Substitutions in a nanobody against an iron-molybdenum cofactor biosynthesis protein

The target is the dinitrogenase iron-molybdenum cofactor biosynthesis protein of Candidatus Syntrophonatronum acetioxidans, possibly a single domain of it.

Target sequence: MTCNHKLLKNQEVKKLALVAVTSAGSQRDSNFEVRFGRSPYFILFKEGSDKLEGVPNPGVEAEGGAGVKAVQFLMDQGVKKIITGKVGPHAKSALQEGDIEVYEGTGDKVEEVIGKYNQGRLQRLF

Starting nanobody, numbered sequentially along the chain: QVQLVESGGGLVQVGGSLRLSCVVSGSISDIFSTGWYRQAPGKRREMVADIFFDDDLMYAGSVKGRFTISRDNAKKTSYLQMNNVKPEDTGVYYCRLLAGGLYWGQGTQVTVSS

Computed backbone of the complex, before any changes:
Amino acid sequence: MTCNHKLLKNQEVKKLALVAVTSAGSQRDSNFEVRFGRSPYFILFKEGSDKLEGVPNPGVEAEGGAGVKAVQFLMDQGVKKIITGKVGPHAKSALQEGDIEVYEGTGDKVEEVIGKYNQGRLQRLF
Amino acid sequence: QVQLVESGGGLVQVGGSLRLSCVVSGSISDIFSTGWYRQAPGKRREMVADIFFDDDLMYAGSVKGRFTISRDNAKKTSYLQMNNVKPEDTGVYYCRLLAGGLYWGQGTQVTVSS
């Protein structure tokens, strides 16, 4: 599958990254949530790992600016990549300013979406 | 109920060293990560170091090579060894636990003086 040169490149590119997935619940079998800013939960995982940790999204309770609050929360957790669907313009600007990679989630359950991500099957949105 | 108690903060001279400790009490069954965060006056809280369930480490670029995170699972304790400290390291240091929930300690002050 991988040659020595690809392994070196993969190791360099695959620096440890914490990834967040927008989710309707805190479990691996929760439904993927297409909305970013008011997603009830984020599911966190290390890139390439099957271990998951669900956390509530504090943006859900925001009267305004839910997406920006969600971005700040994820940045505070060290998240560098997210998997989601719909991102509002203010959240998009905040994500770009934070150099956070955004991937389009496809699938019904979070575990399915994560599997696709780990296989390189999700498109980068920005 | 889960509680996190930091200790080891205080005054340290530029270039000096300080070791922070975080003891976790209560029932914990499935740790995802334990880490150290800091907040300087007028700034948002930022990640300093994380250690994950598989012992992989993450450091903020500003502390890489100077700070070391470690843990003793038997003592339910994590450590942040701060070496060659700089004025910008001044702030309140919080330990954070992700383990079936998100938990924070109360914080311990670190002040770097010249």

Every structure and binding effect described here is computed, and none is measured.

Step 1. The reference, meaning the best design so far, is initially the starting nanobody. Its Asp30 in CDR1 forms a salt bridge with target Lys51, and its Asp54 in CDR2 forms one with target Lys46. Does Asp30Ser/Asp54Lys gain or lose affinity? Result: It loses a great deal of predicted affinity and has no reliable binding pose. Removing both acids and putting a positive charge near Lys46 probably hurts, though the two effects cannot be separated.

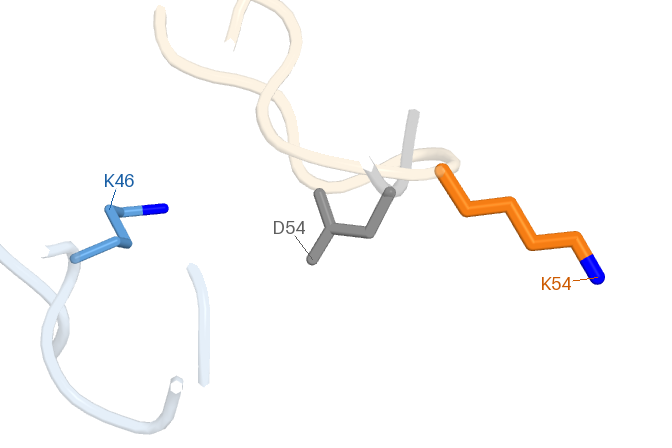
Asp54Lys beside target Lys46, with the old side chain gray, the new one orange and target residues blue. Only one of the repeated predictions is pictured each time, with dashes for its possible hydrogen bonds; some don't hold up in repeat predictions, and the text doesn't count them.

Step 2. In CDR1, binder Ile31 grazes target Lys51, while Phe32 rests against target Leu18, Phe45, Lys51, Leu52 and Glu53. Which way does Ile31Tyr/Phe32Tyr shift affinity? Result: Downward; predicted affinity drops sharply, and the pose becomes uncertain. A hydroxyl may suit the partly nonpolar surroundings of position 32 poorly, or the new ring at 31 may crowd the loop.

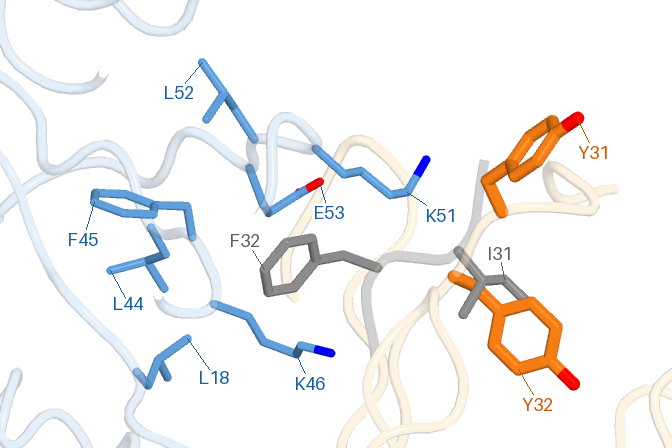
Ile31Tyr/Phe32Tyr, overlaid on the earlier pose, near target Leu18, Phe45, Lys51, Leu52 and Glu53.

Step 3. Binder Thr34 in CDR1 has no lasting target contact, and Ala99 in CDR3 only brushes target Glu53. Is it true that Thr34Met/Ala99Pro would impair recognition? Result: True; predicted recognition is much poorer, with no dependable pose. The contacts do not explain this, although proline could distort the CDR3 backbone.

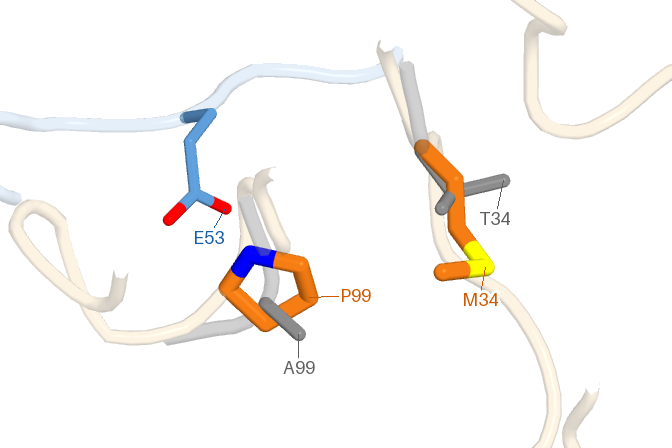
Thr34Met/Ala99Pro, overlaid on the earlier pose, with target Glu53.

Step 4. Binder Asp56 in CDR2 lies against target Lys46 and forms a salt bridge with it. Is Asp56Pro worth pursuing for binding? Result: No, it is predicted to bind far worse and cannot be placed with confidence. Proline removes the negative charge and constrains the backbone, and either could unsettle CDR2 around the lysine.

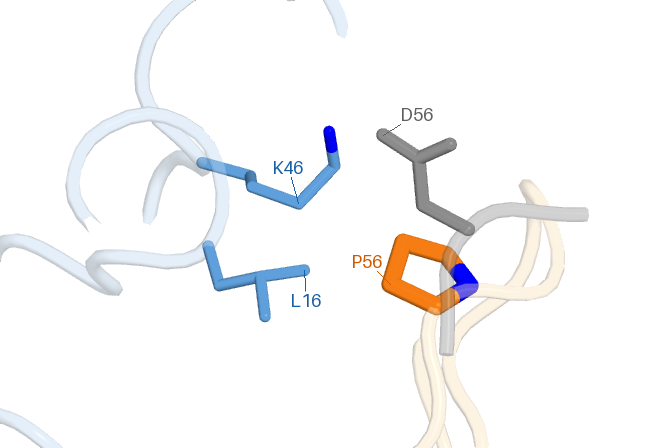
Asp56Pro near target Leu16 and Lys46.

Step 5. In CDR3, binder Gly101 makes a backbone hydrogen bond to target Glu53, and Leu102 leans on Phe73 in a target helix. Does Gly101Arg/Leu102Ala gain or lose affinity? Result: It gains predicted affinity and becomes the reference. Arg101 and Ala102 give up the old contacts and only skim target Val55 and Gln77, respectively, while binder Phe32 loses touch with target Phe45 and Leu52. The framework, however, engages further: Tyr37 hydrogen-bonds to the backbone of target Gly78, Arg45 forms a salt bridge with target Asp76, and Trp104 settles against that same aspartate. The pair probably lets the framework sit better against the helix, but neither substitution can be credited alone.

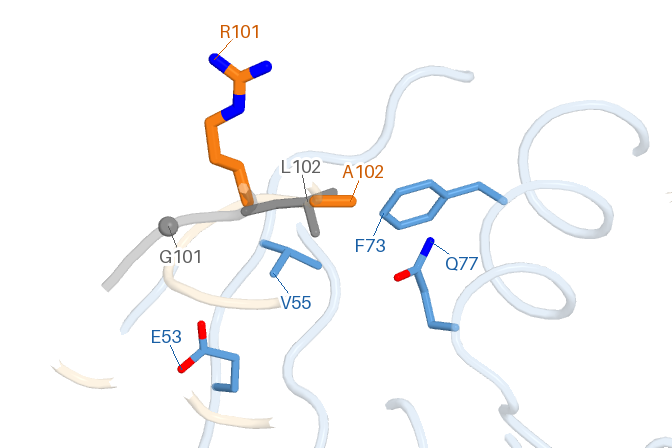
Gly101Arg/Leu102Ala with target Glu53, Val55, Phe73 and Gln77.

Step 6. Binder Phe52 in CDR2 presses against Lys46 on a target strand. In which direction does Phe52Leu move affinity? Result: Downward; affinity is expected to fall steeply, and no trustworthy pose emerges. Leucine is still hydrophobic, so the loss suggests that a broad, flat ring matters beside the lysine's long side chain.

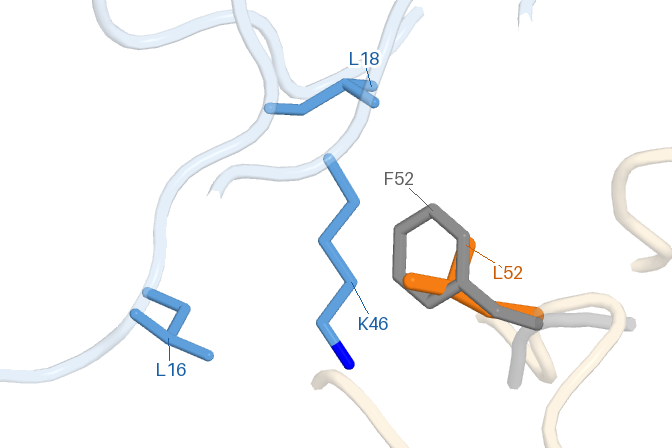
Phe52Leu near target Leu16, Leu18 and Lys46.

Step 7. Binder Phe53, also in CDR2, lies against target Lys46 and Lys51. Would Phe53Asn impair recognition? Result: Yes, predicted recognition suffers badly, and the binding arrangement is unresolved. A short, polar amide probably cannot cover the hydrocarbon stretches of these lysines as an aromatic ring does.

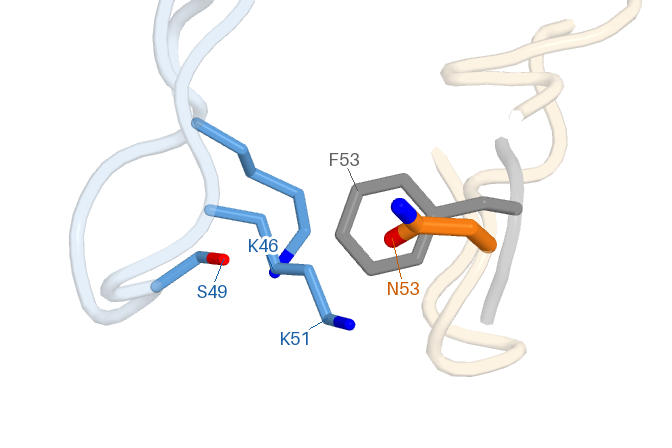
Phe53Asn with target Lys46, Ser49 and Lys51.

Step 8. Binder Asp54 in CDR2 still pairs its charge with target Lys46. Is Asp54Gly worth pursuing? Result: No, modelled binding is far weaker, without a credible pose. Unlike step 1, this isolates position 54 and adds no positive charge. Losing the salt bridge may be enough to do the damage, though glycine could also loosen the loop.

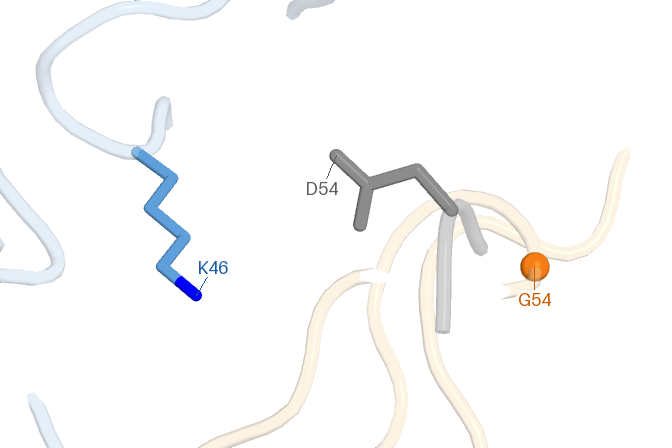
Asp54Gly beside target Lys46.

Step 9. Binder Leu57 in CDR2 makes only glancing contact with Leu16 in a target loop. Does Leu57Val gain or lose affinity? Result: It gains predicted affinity, and Val57 is carried forward in the reference. Valine touches Leu16 just as lightly, so the contacts do not account for the improvement. Its branching close to the backbone might help steady CDR2.

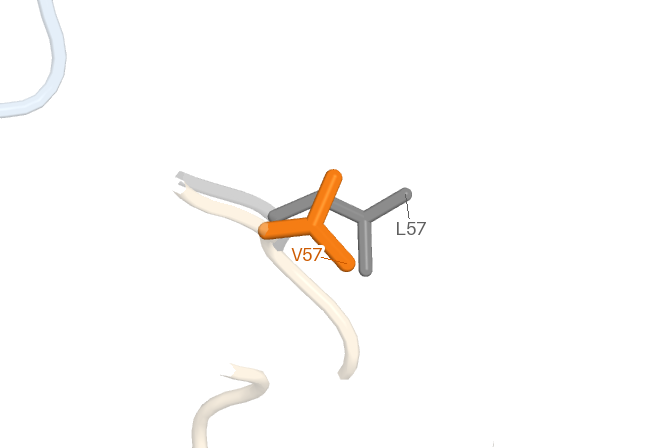
Leu57Val, with no target residue close enough to be drawn.

Step 10. Binder Phe32 in CDR1 now rests on target Leu18, Lys51 and Glu53, while Val57 in CDR2 grazes target Leu16. Which way does Phe32Leu/Val57Pro shift affinity? Result: Downward; the computed drop is large, and the pose is unreliable. Leucine may fill the ring's space poorly, or proline may bend CDR2. As in step 2, the second substitution obscures the part played by position 32.

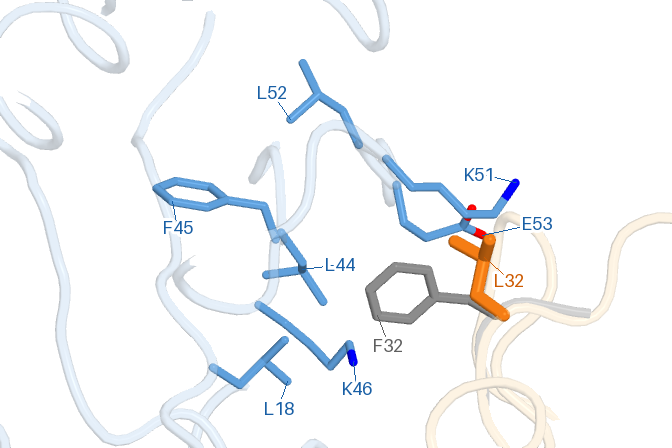
Phe32Leu, overlaid on the earlier pose, near target Leu18, Lys51 and Glu53.

Step 11. Binder Asp56 in CDR2 retains its salt bridge with target Lys46. Is it true that Asp56Gly would impair recognition? Result: True; recognition is predicted to be far worse, with no convincing pose. Flexible glycine fares badly just as rigid proline did, which points to their shared lack of a carboxylate as the likely cause.

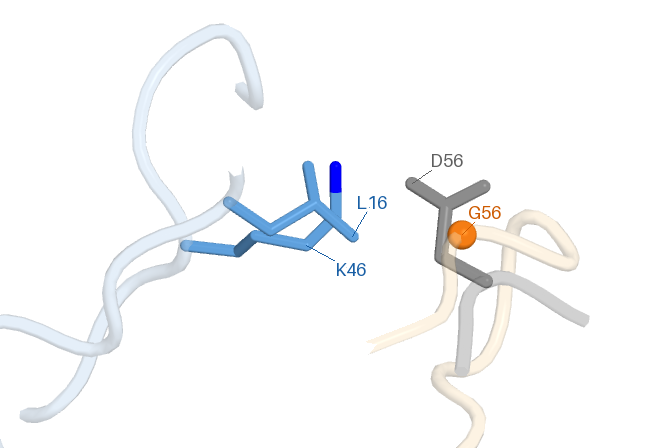
Asp56Gly near target Leu16 and Lys46.

Step 12. Binder Phe53 in CDR2 continues to lie against target Lys46 and Lys51. Is Phe53Tyr worth pursuing for binding? Result: Yes, it is predicted to bind better and becomes the reference. Tyr53 keeps the lysine contacts and adds a hydrogen bond to Ser49 in a target loop. The likely advantage is that tyrosine preserves the ring while offering a hydroxyl where a polar partner is within reach.

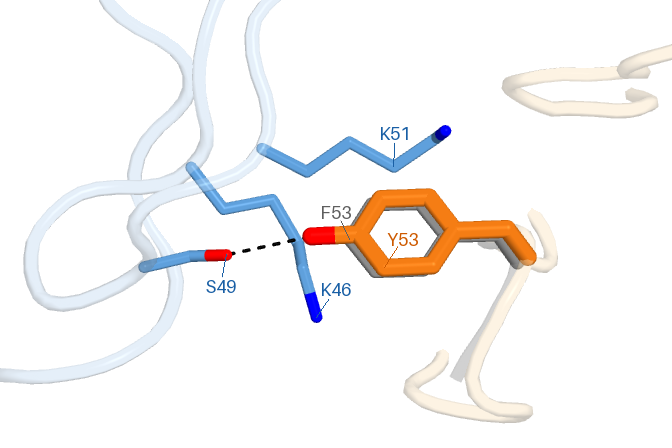
Phe53Tyr with target Lys46, Ser49 and Lys51.

Step 13. Binder Phe52 in CDR2 now contacts both Leu18 and Lys46 on the target's strands. Does Phe52Asn gain or lose affinity? Result: It loses heavily in predicted affinity, and its placement is uncertain. Asparagine offers little nonpolar surface to Leu18. Since leucine also fared badly here, the ring's size and shape probably matter as well as its hydrophobicity.

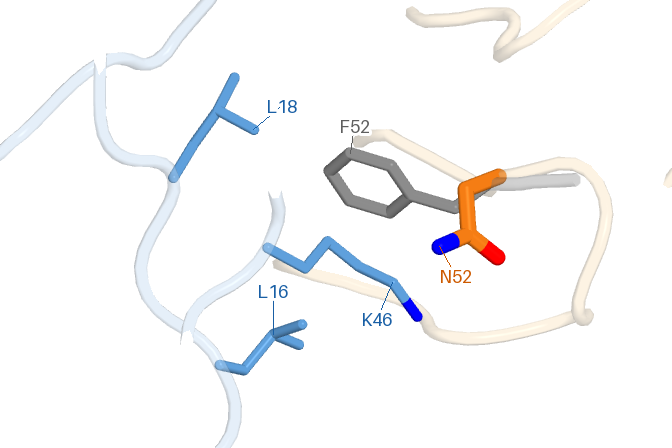
Phe52Asn, overlaid on the earlier pose, near target Leu16, Leu18 and Lys46.

Step 14. Binder Met58 in CDR2 sits against target Leu16, and Leu98 in CDR3 against target Val55. In which direction does Met58Ile/Leu98His move affinity? Result: Downward; expected affinity falls a long way, and no pose is well supported. Isoleucine may lack methionine's flexible reach, and histidine brings polarity to a hydrophobic contact. Either or both could be responsible.

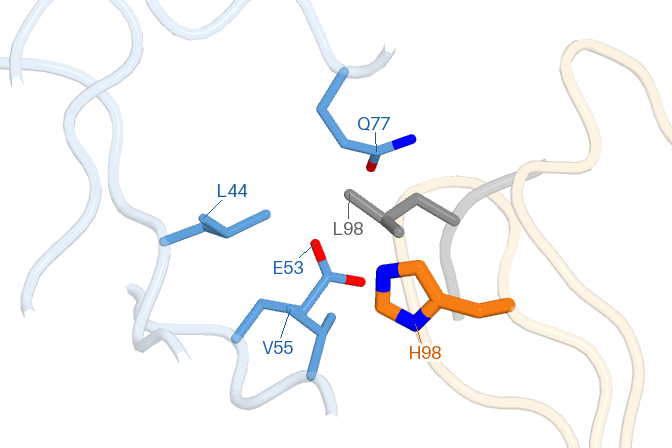
Leu98His near target Leu44, Glu53, Val55 and Gln77.

Step 15. In CDR2, binder Phe52 contacts target Leu18 and Lys46, while Tyr53 lies against target Lys46 and Lys51 and hydrogen-bonds to Ser49. Would Phe52Ile/Tyr53Arg impair recognition? Result: Yes, modelled recognition is severely impaired, leaving the pose in doubt. Both rings are gone, and arginine brings a positive charge close to the lysines. The loss fits the earlier single substitutions at these positions, but cannot be divided between the two.

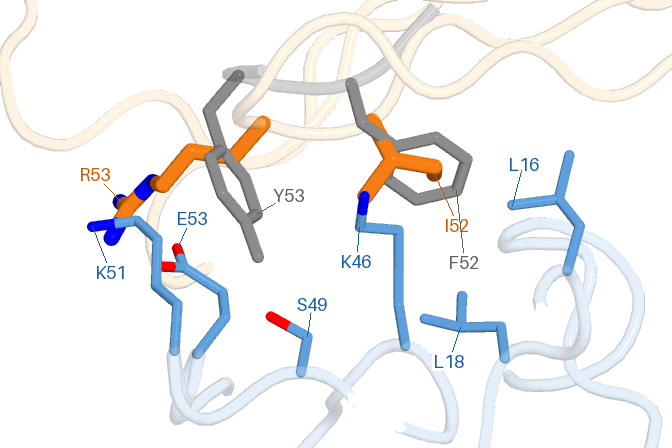
Phe52Ile/Tyr53Arg, overlaid on the earlier pose, near target Leu18, Lys46, Ser49 and Lys51.

Step 16. Binder Gly100 in CDR3 makes a backbone hydrogen bond to Glu53 on a target strand. Is Gly100Leu worth pursuing? Result: No, predicted binding is much weaker, and the nanobody has no dependable position on the target. Glycine probably permits a close approach or a backbone conformation that a bulky leucine prevents.

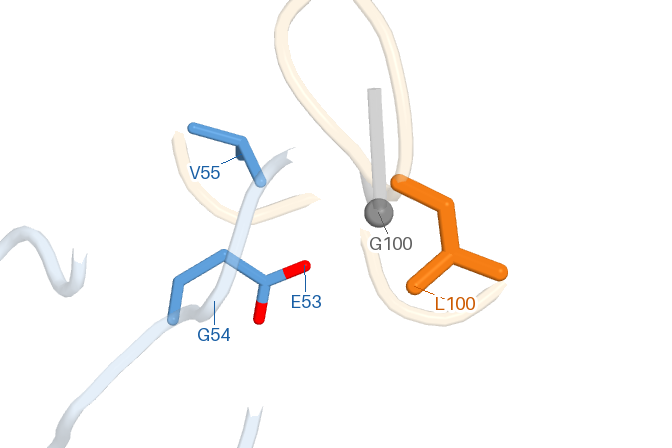
Gly100Leu near target Glu53, Gly54 and Val55.

Step 17. Binder Tyr53 in CDR2 has its ring against target Lys46 and Lys51 and a hydrogen bond to target Ser49. Does Tyr53Gly gain or lose affinity? Result: It loses substantially in predicted affinity. Gly53 keeps no stable target contact, and binder Arg96 in CDR3 also loses its hydrogen bond to the backbone of target Asp76. The ring therefore seems to help seat the nanobody beyond its own immediate neighbours.

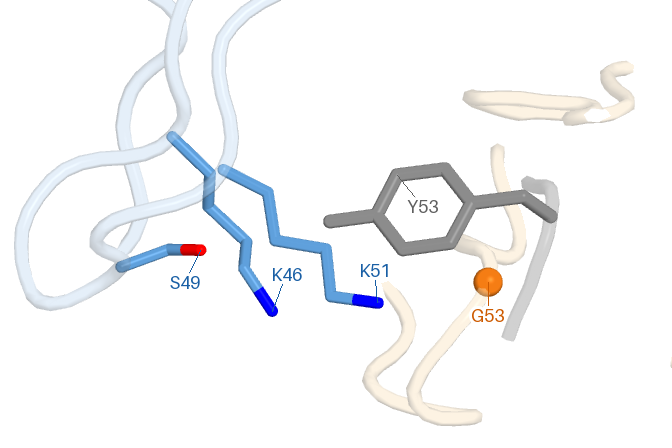
Tyr53Gly with target Lys46, Ser49 and Lys51.

The best design overall is the reference from step 12, carrying Phe53Tyr/Leu57Val/Gly101Arg/Leu102Ala. It is predicted to bind far better than the starting nanobody, and its modelled interface is moderately confident.

Final sequence: QVQLVESGGGLVQVGGSLRLSCVVSGSISDIFSTGWYRQAPGKRREMVADIFYDDDVMYAGSVKGRFTISRDNAKKTSYLQMNNVKPEDTGVYYCRLLAGRAYWGQGTQVTVSS

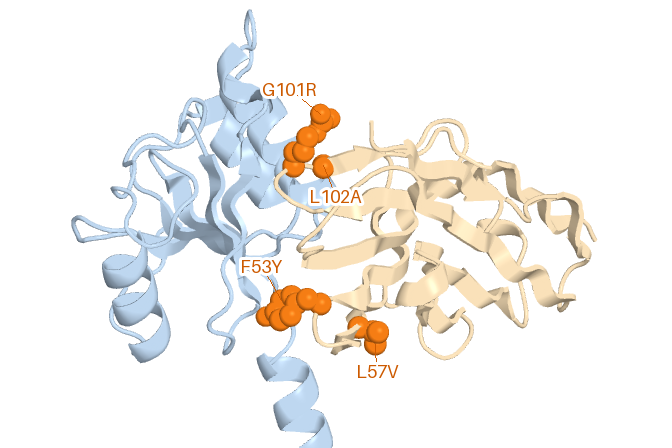
The final complex, with the target pale blue, the binder pale orange and the side chains that differ from the start as orange spheres.

Around target Lys46, the predictions favor a CDR2 that combines acids with aromatic rings. Binder Asp54 and Asp56 supply negative charge, Phe52 covers target Leu18 and Lys46, and position 53 needs a ring against the lysines, preferably tyrosine to reach target Ser49. Valine is preferred to leucine at binder position 57, for reasons that remain unclear.

Nearby, the models favor glycine at binder position 100 for its backbone bond to target Glu53. They also support keeping the nonpolar binder residues Phe32, Met58 and Leu98 against target Leu18, Leu16 and Val55, respectively, although these were changed only in pairs. At the target helix and adjoining loop, from Met75 to Gly78, binder Tyr37, Arg44, Arg45, Arg96 and Trp104 provide packing, hydrogen bonds and a positive partner for Asp76. These positions are untested, but the framework engages more fully with Arg101 and Ala102 together.

The predictions argue against removing either CDR2 acid, replacing the rings at binder positions 52 and 53 with smaller side chains, or adding bulk at 100. With less certainty, they also discourage positive charge near the target's lysines and proline in the binding loops.